Target, a relaxase/mobilization nuclease domain-containing protein from Gammaproteobacteria: MDYLLNKPDDTAQILQGDPRLSQSIADSLYFNNTYTAGCLSFEESDLPEIQKREIMARFEKAMFAGLEPEQYNIAWVQHTDKGRLELNFVIPNVEMTSGKRLQP
Starting binder, a nanobody of 116 residues: QVQLQESGGGLVQAGGSLRLSCAASGNTFSTNLVGWYRQAPGKEREFVAGIVDDLTAYADSVKGRFTISRDNAKNTVYLQMNSLKPEDTAVYYCAAGRAFFRMDYWGQGTQVTVSS

Relaxases nick DNA to begin the transfer of mobile plasmids, and the chain shown may be a single domain of one. Residues of both chains are numbered sequentially along the sequences above. No laboratory affinity data stand behind what follows: the structures and the binding outcomes alike were computed, not measured.

The site on the target combined a strand (Thr36 to Ser41), a helical stretch (Ile55 to Phe64) and the loop residues Arg101 to Pro104. Much of it was nonpolar, notably Ala62, Met63, Phe64 and Pro104, with charge supplied by Arg58, Glu86 and Arg101. In the starting model, the binder's CDR3 residues Phe100 and Phe101 lay against the nonpolar part. Its CDR2 ran along the strand and the helix, where Asp54 formed a salt bridge with Arg58. Framework residues Glu44 and Lys63 formed salt bridges with Arg101 and Glu86. This design was the first current lead.

The first variant carried Leu33→Pro/Thr56→Lys. Leu33, in CDR1, packed against the target's Ala62, while Thr56, in CDR2, shared a backbone-to-backbone hydrogen bond with Ser41. The predicted interaction lost a great deal of strength against the current lead, which stood. The modelling gave no reliable placement, so no new contacts could be read. One possible reason is that Lys56 put a long, charged side chain where the threonine had contributed only through its backbone.

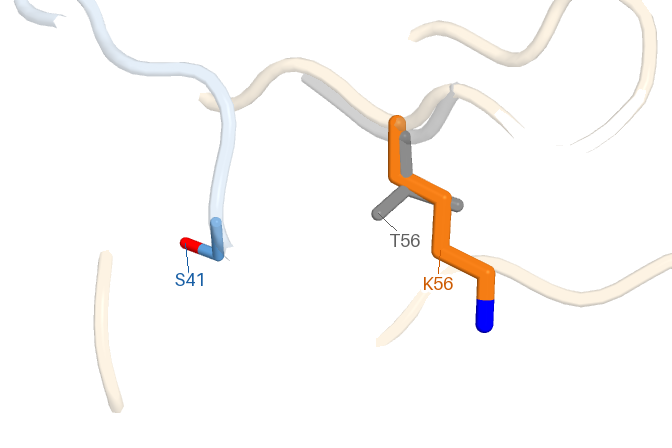
Close-up of Thr56→Lys laid onto the earlier pose, with the target's Ser41 in blue, the old side chain in gray and the new one in orange. Throughout, dashed lines are the polar contacts of just the one model drawn; a bond that most other predictions lack is treated as absent in the text.

The next variant combined Asp53→Tyr/Phe101→Leu. Asp53, in CDR2, made only slight contact with the target's Arg58. Phe101, in CDR3, was far more engaged: it packed against Met63, Phe64, Ile91, Leu102, Gln103 and Pro104, and its backbone hydrogen-bonded with that of Met63. With both substitutions on this binder, the target was predicted to be held far more loosely, and the lead was retained. No trustworthy pose emerged. The loss of a negative charge near Arg58 may have contributed.

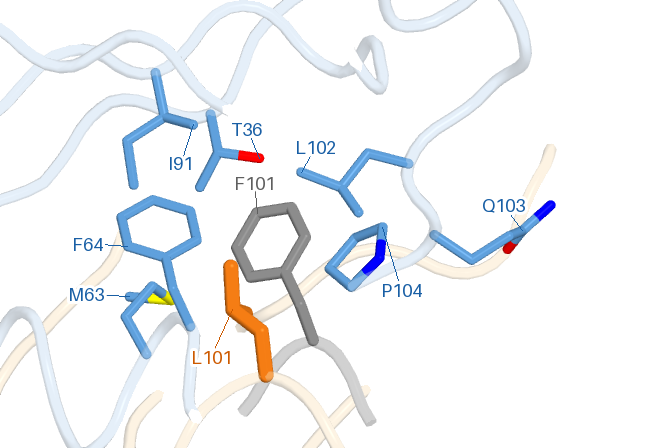
Close-up of Phe101→Leu laid onto the earlier pose, with the target's Thr36, Met63, Phe64, Ile91, Leu102, Gln103 and Pro104.

Leu33→Ala/Phe101→Tyr followed, altering the CDR1 contact with Ala62 and the same broad CDR3 contact centered on Met63. Modelled with the target, this variant was seemingly a much weaker binder, and it was not carried forward. Its position on the target could not be modelled with confidence. Tyrosine keeps the aromatic ring but adds a polar hydroxyl, which probably suited these largely nonpolar surroundings poorly.

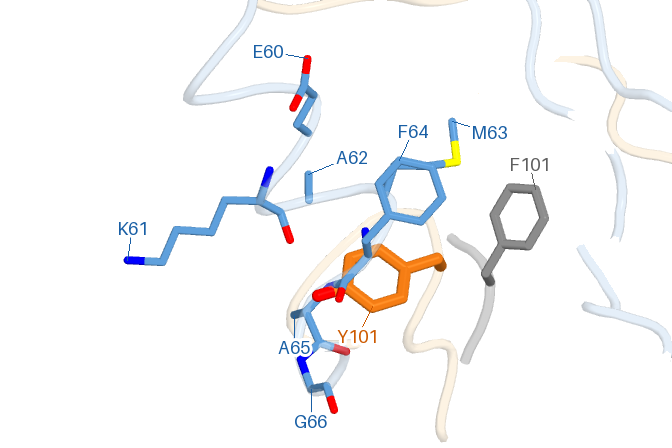
Close-up of Phe101→Tyr laid onto the earlier pose, with target residues Glu60 to Gly66.

Phe100→Met/Phe101→Tyr changed two neighbors in CDR3. Phe100 packed against the target's Phe59, Ala62 and Met63 and shared a backbone hydrogen bond with Ala62; Phe101 made the contacts already described. Swapping in this pair left the binder, by prediction, a far weaker one, and the lead did not change. Again there was no dependable complex to inspect. The hydroxyl of Tyr101 remained a plausible liability, although Met100 could not be excluded as a cause.

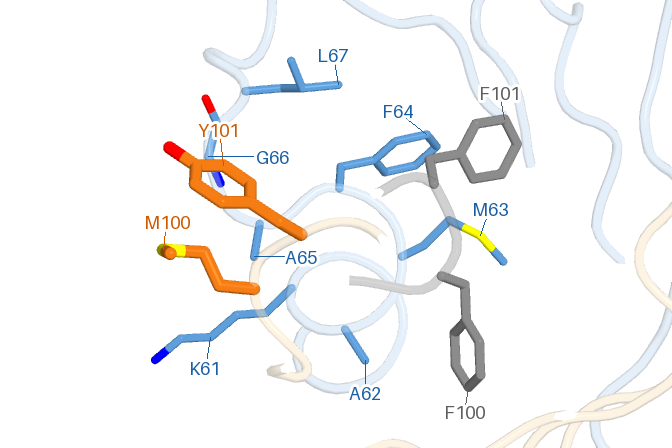
Close-up of Phe100→Met and Phe101→Tyr laid onto the earlier pose, with target residues Lys61 to Leu67.

Leu55→Asn/Phe101→Pro paired a CDR2 change with another at the central CDR3 position. Leu55 packed against the target's Ile55 and Arg58. With both substitutions in place, affinity for the target would probably fall sharply, so the current lead remained. The prediction offered no firm binding mode. Asparagine's polar amide was likely a poor replacement for leucine beside the nonpolar Ile55, but the effect of Pro101 was not separated from it.

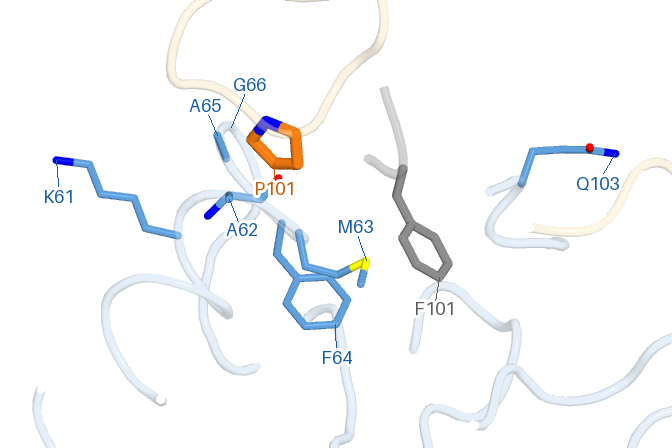
Close-up of Phe101→Pro laid onto the earlier pose, with the target's Lys61 to Gly66 and Gln103.

Leu33→Thr/Asp53→Leu touched the CDR1 residue facing Ala62 and the CDR2 residue lying near Arg58. The predicted interaction of this variant was much weaker than that of the current lead, which was kept. No contacts could be assigned, for want of a credible pose. As with Tyr53, the substitution removed a negative charge from the neighborhood of the target's arginine, and this may have mattered.

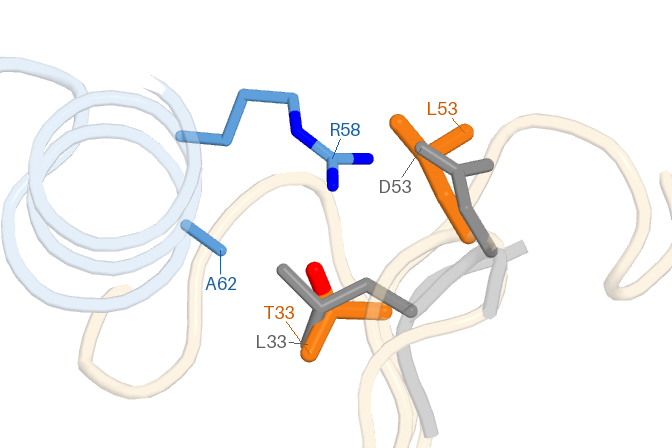
Close-up of Leu33→Thr and Asp53→Leu laid onto the earlier pose, with the target's Arg58 and Ala62.

Thr56→Gln/Phe101→Leu returned to two positions already varied: the backbone partner of Ser41 and the aromatic residue centered on Met63. This binder was predicted to hold the target far more loosely, and the lead stood. The model did not converge on a convincing arrangement. Leu101 had now appeared in two poorly ranked variants, each time with a different partner; nothing in the contacts explained why.

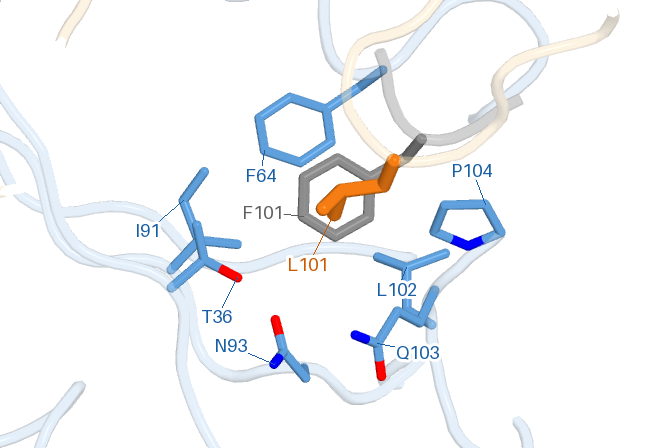
Close-up of Phe101→Leu, with the target's Thr36, Phe64, Ile91, Asn93, Leu102, Gln103 and Pro104.

Val52→Leu/Leu55→Met altered two nonpolar CDR2 residues, the first packed against Ala62 and the second against Ile55 and Arg58. In complex with the target, the variant was seemingly a much weaker binder and was set aside. Here the contacts could be followed. Leu52 only grazed Ala62, and Met55 kept Arg58 but lost Ile55. Leu33 and Phe100 both left Ala62, Phe100 moved onto Thr36, and the backbone hydrogen bond between Phe101 and Met63 disappeared. The weaker prediction probably reflected this loss of nonpolar contact, though neither substitution could be blamed alone.

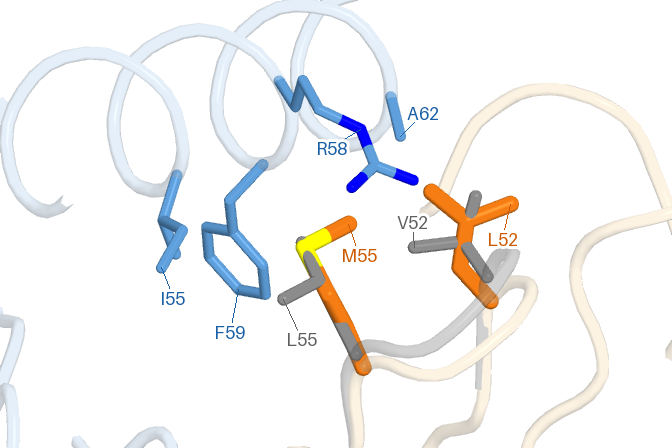
Close-up of Val52→Leu and Leu55→Met, with the target's Ile55, Arg58, Phe59 and Ala62.

Asp54→Tyr/Arg102→Lys replaced the CDR2 partner in the salt bridge with Arg58, along with a CDR3 arginine that lightly touched Ala65 and Gly66. Swapping in the pair left a binder predicted to be far weaker, and the lead was unchanged. No pose was secure enough to interpret. Tyrosine has no negative charge with which to pair Arg58, the likeliest reason on simple chemical grounds.

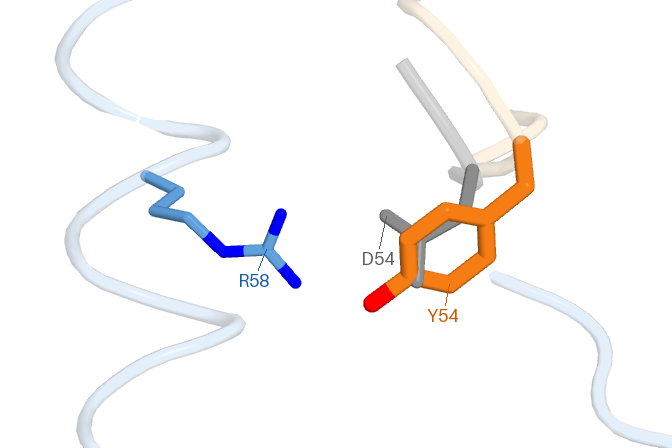
Close-up of Asp54→Tyr laid onto the earlier pose, with the target's Arg58.

Val52→Leu/Ala57→Lys changed two further CDR2 contacts, Val52 against Ala62 and Ala57 against the aromatic Phe59. Affinity would probably drop steeply with these substitutions, and the variant was not adopted. Its binding mode stayed unresolved. A long, positively charged lysine was presumably ill suited to the place where a small nonpolar alanine had faced Phe59.

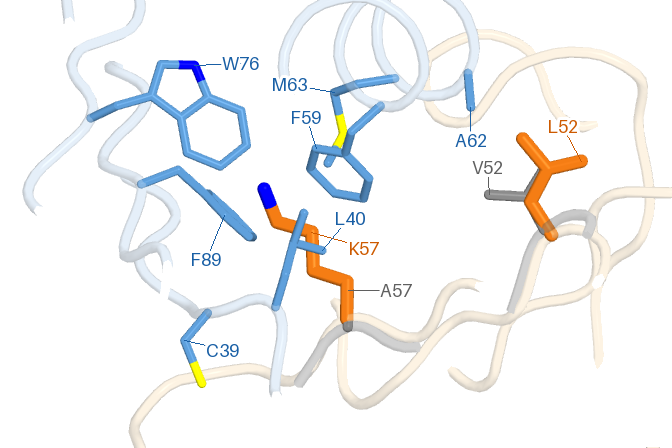
Close-up of Val52→Leu and Ala57→Lys laid onto the earlier pose, with the target's Cys39, Leu40, Phe59, Ala62, Met63, Trp76 and Phe89.

Arg98→Glu/Phe101→Ile changed two CDR3 residues. Arg98 brushed the target's Lys61, Ala62 and Ala65, and Phe101 made its broad contact around Met63. The predicted interaction gained strength over the current lead, and this variant took its place. Ile101 kept the backbone hydrogen bond with Met63 and packed against Met63, Phe64, Leu67, Leu102 and Pro104, giving up Ile91 and Gln103. Glu98 still lightly touched Ala62 and Ala65, while the side chain of Arg102 gained a hydrogen bond to the backbone of Ala65. Replacing a positive charge near Lys61 with a negative one may have helped, but the pair was not separated.

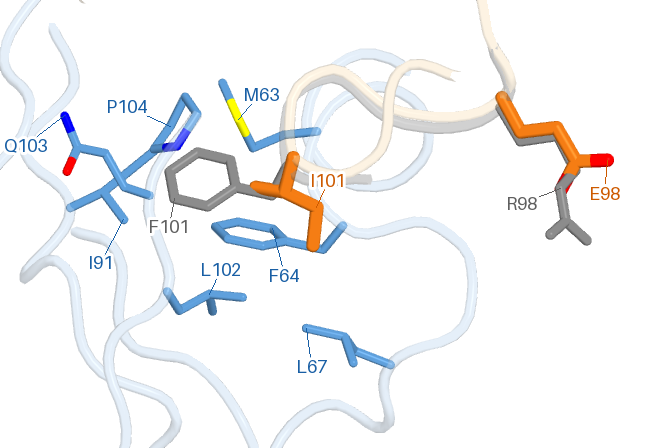
Close-up of Arg98→Glu and Phe101→Ile, with the target's Met63, Phe64, Leu67, Ile91, Leu102, Gln103 and Pro104.

Tyr58→Leu/Phe100→Leu was built on that new lead. Tyr58, in CDR2, shared a backbone hydrogen bond with Cys39 and packed against Ser41; Phe100 still covered Phe59, Ala62 and Met63. This binder was predicted to hold the target more tightly, and it became the current lead. Both backbone hydrogen bonds survived, to Cys39 and Ala62. Leu100 packed against Phe59 and Met63, and framework Phe47 gained Thr36. Several contacts were lost, however: Thr56 with Ser41, Ile101 with Leu67, and Arg102 with Ala65. The contact changes therefore did not readily explain the improvement.

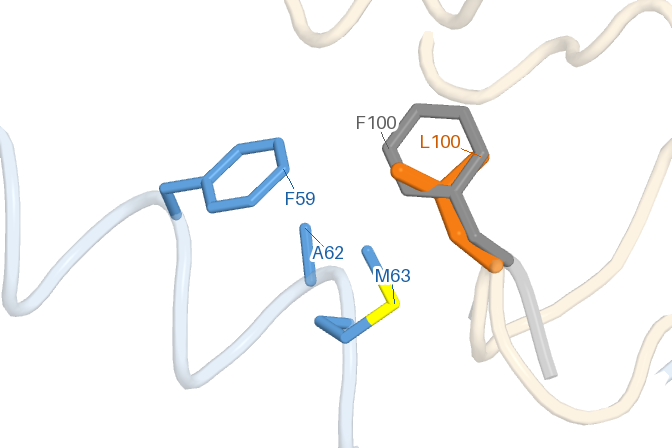
Close-up of Phe100→Leu, with the target's Phe59, Ala62 and Met63.

Ala99→Asp/Leu100→Ser introduced two polar residues into CDR3, where Ala99 packed against Ala65 and Leu100 against Phe59 and Met63. Modelled in complex, the variant was seemingly a much weaker binder, and the lead was kept. The binder had moved to a different pose. Asp99 packed against Pro69, and Ser100 formed hydrogen bonds with Pro69, Glu70 and Asn73 while packing against Glu70 and Met96. Polar side chains probably no longer favored the original nonpolar surface.

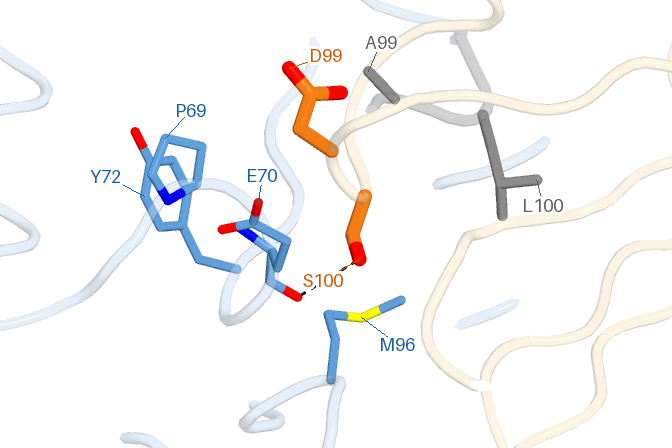
Close-up of Ala99→Asp and Leu100→Ser, with the old binder laid onto the new pose and the target's Pro69, Glu70, Tyr72 and Met96.

Ala99→Ser/Arg102→Gly altered the alanine facing Ala65 and the arginine that skimmed Ala65, Gly66 and Leu67. With this pair swapped in, the binder was predicted to end up far weaker, so it did not replace the lead. There was no pose firm enough to describe. Serine's added polarity beside Ala65 offered one possible reason, but the loss of the arginine side chain was an equally open alternative.

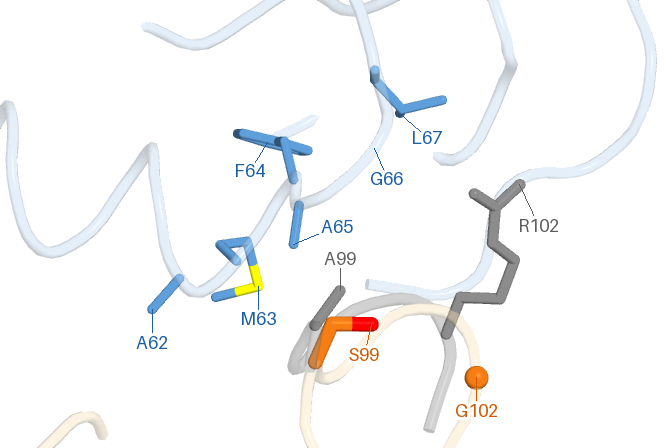
Close-up of Ala99→Ser and Arg102→Gly, with target residues Ala62 to Leu67.

Leu55→Gly/Arg102→Ser removed the leucine side chain that packed against Ile55 and Arg58 and shortened the same lightly engaged arginine. Affinity for the target would probably decrease sharply, and the current lead held. The modelled placement was too uncertain to yield contacts. Glycine has no side chain with which to cover Ile55, which may account for part of the loss.

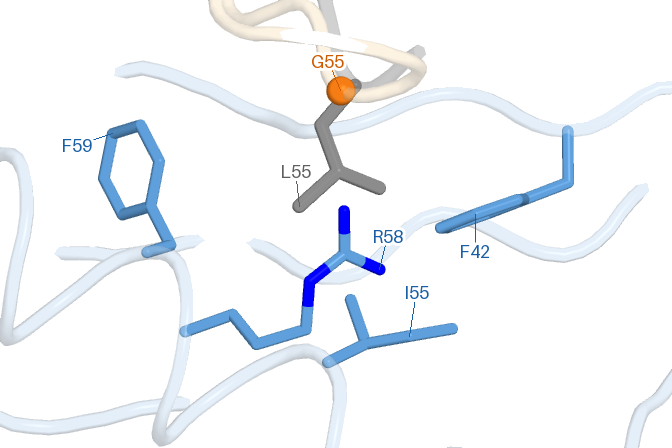
Close-up of Leu55→Gly laid onto the earlier pose, with the target's Phe42, Ile55, Arg58 and Phe59.

Leu33→Pro/Met103→Pro brought proline into CDR1, at the residue facing Ala62, and into CDR3, at a residue with no steady target contact. The predicted interaction became stronger than that of the current lead, and the variant was carried forward. Pro33 still packed against Ala62, Pro103 came into slight contact with Pro104, and Glu98 now packed against Ala65, although Ile101 lost Gln103. Both prolines offered compact nonpolar surface to nonpolar residues, a modest but reasonable explanation. Pro33 had also been present in the poorly ranked variant with Lys56, on the starting background.

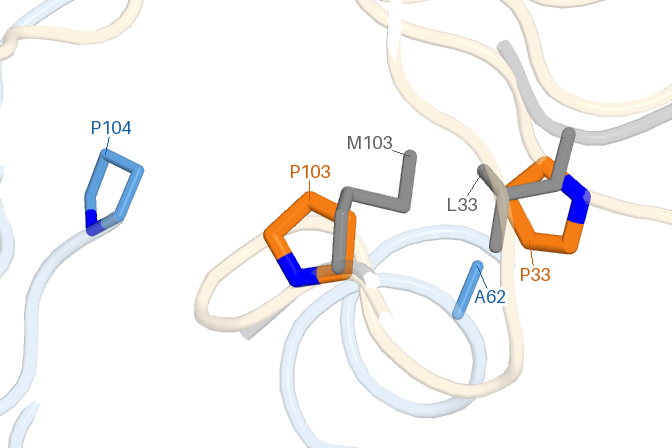
Close-up of Leu33→Pro and Met103→Pro, with the target's Ala62 and Pro104.

Asp53→Thr/Glu98→Arg changed the CDR2 residue near Arg58 and the CDR3 glutamate packed against Ala65. This binder was predicted to hold the target far more loosely, and the lead was retained. The contacts alone did not foretell this: Thr53 gained a hydrogen bond to Arg58, Leu55 gained Phe59, and Ile101 gained Phe64 and Gln103, while Arg98 only skimmed Ala62 and Ala65. Two changes toward more positive charge, near Arg58 and Lys61, may have outweighed those gains.

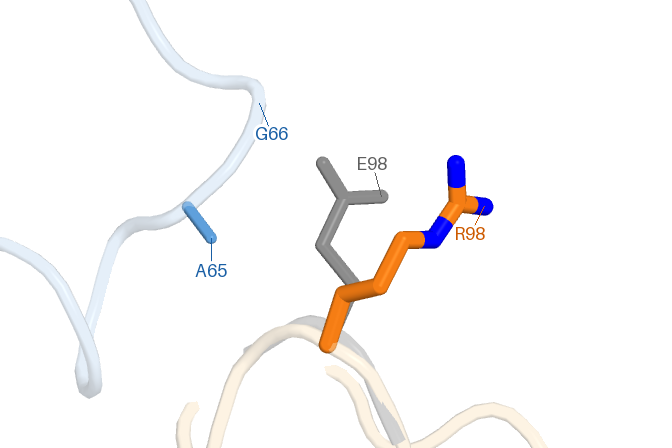
Close-up of Glu98→Arg, with the target's Ala65 and Gly66.

The overall best was therefore the variant with Pro33 and Pro103, which differed from the starting design by Leu33→Pro, Tyr58→Leu, Arg98→Glu, Phe100→Leu, Phe101→Ile and Met103→Pro. It was predicted to bind far more strongly than the start, with a confidently modelled interface.
Final design: QVQLQESGGGLVQAGGSLRLSCAASGNTFSTNPVGWYRQAPGKEREFVAGIVDDLTALADSVKGRFTISRDNAKNTVYLQMNSLKPEDTAVYYCAAGEALIRPDYWGQGTQVTVSS

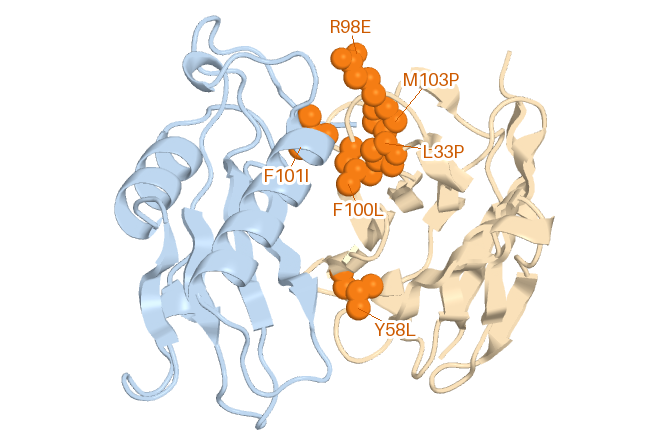
The whole final complex, with the target in pale blue, the binder in pale orange and the side chains that differ from the start as orange spheres.

Taken together, the predictions favored a binder whose CDR3 presented compact nonpolar side chains to the target's Ala62, Met63 and neighboring residues. Ile101 and Leu100 filled this role in the final model, each also sharing a backbone hydrogen bond with the target. Position 101 was exacting: variants with leucine, tyrosine or proline there all ranked far worse, so nonpolar character alone was not a sufficient guide. Ala99 was best left small and nonpolar, since both variants with a polar replacement fared badly. At position 98, glutamate was favored over arginine in both directions of exchange, though always alongside another change.

In CDR2, the predictions favored acidic residues at 53 and 54 near Arg58, leucine at 55 against Ile55 and Arg58, valine at 52 against Ala62, and a small residue at 57 beside Phe59. Long polar or charged side chains at 56 and 57 appeared only in poorly ranked variants. Leu58 and Pro33 belonged to improved pairs, as did Pro103, but their separate contributions remained unknown. Arg102 was best retained, despite its light contact. The framework salt bridges from Glu44 to Arg101 and from Lys63 to Glu86 persisted in the final model and were never tested by substitution. Because every variant changed two residues at once, these preferences are guides for single-substitution tests, not settled rules.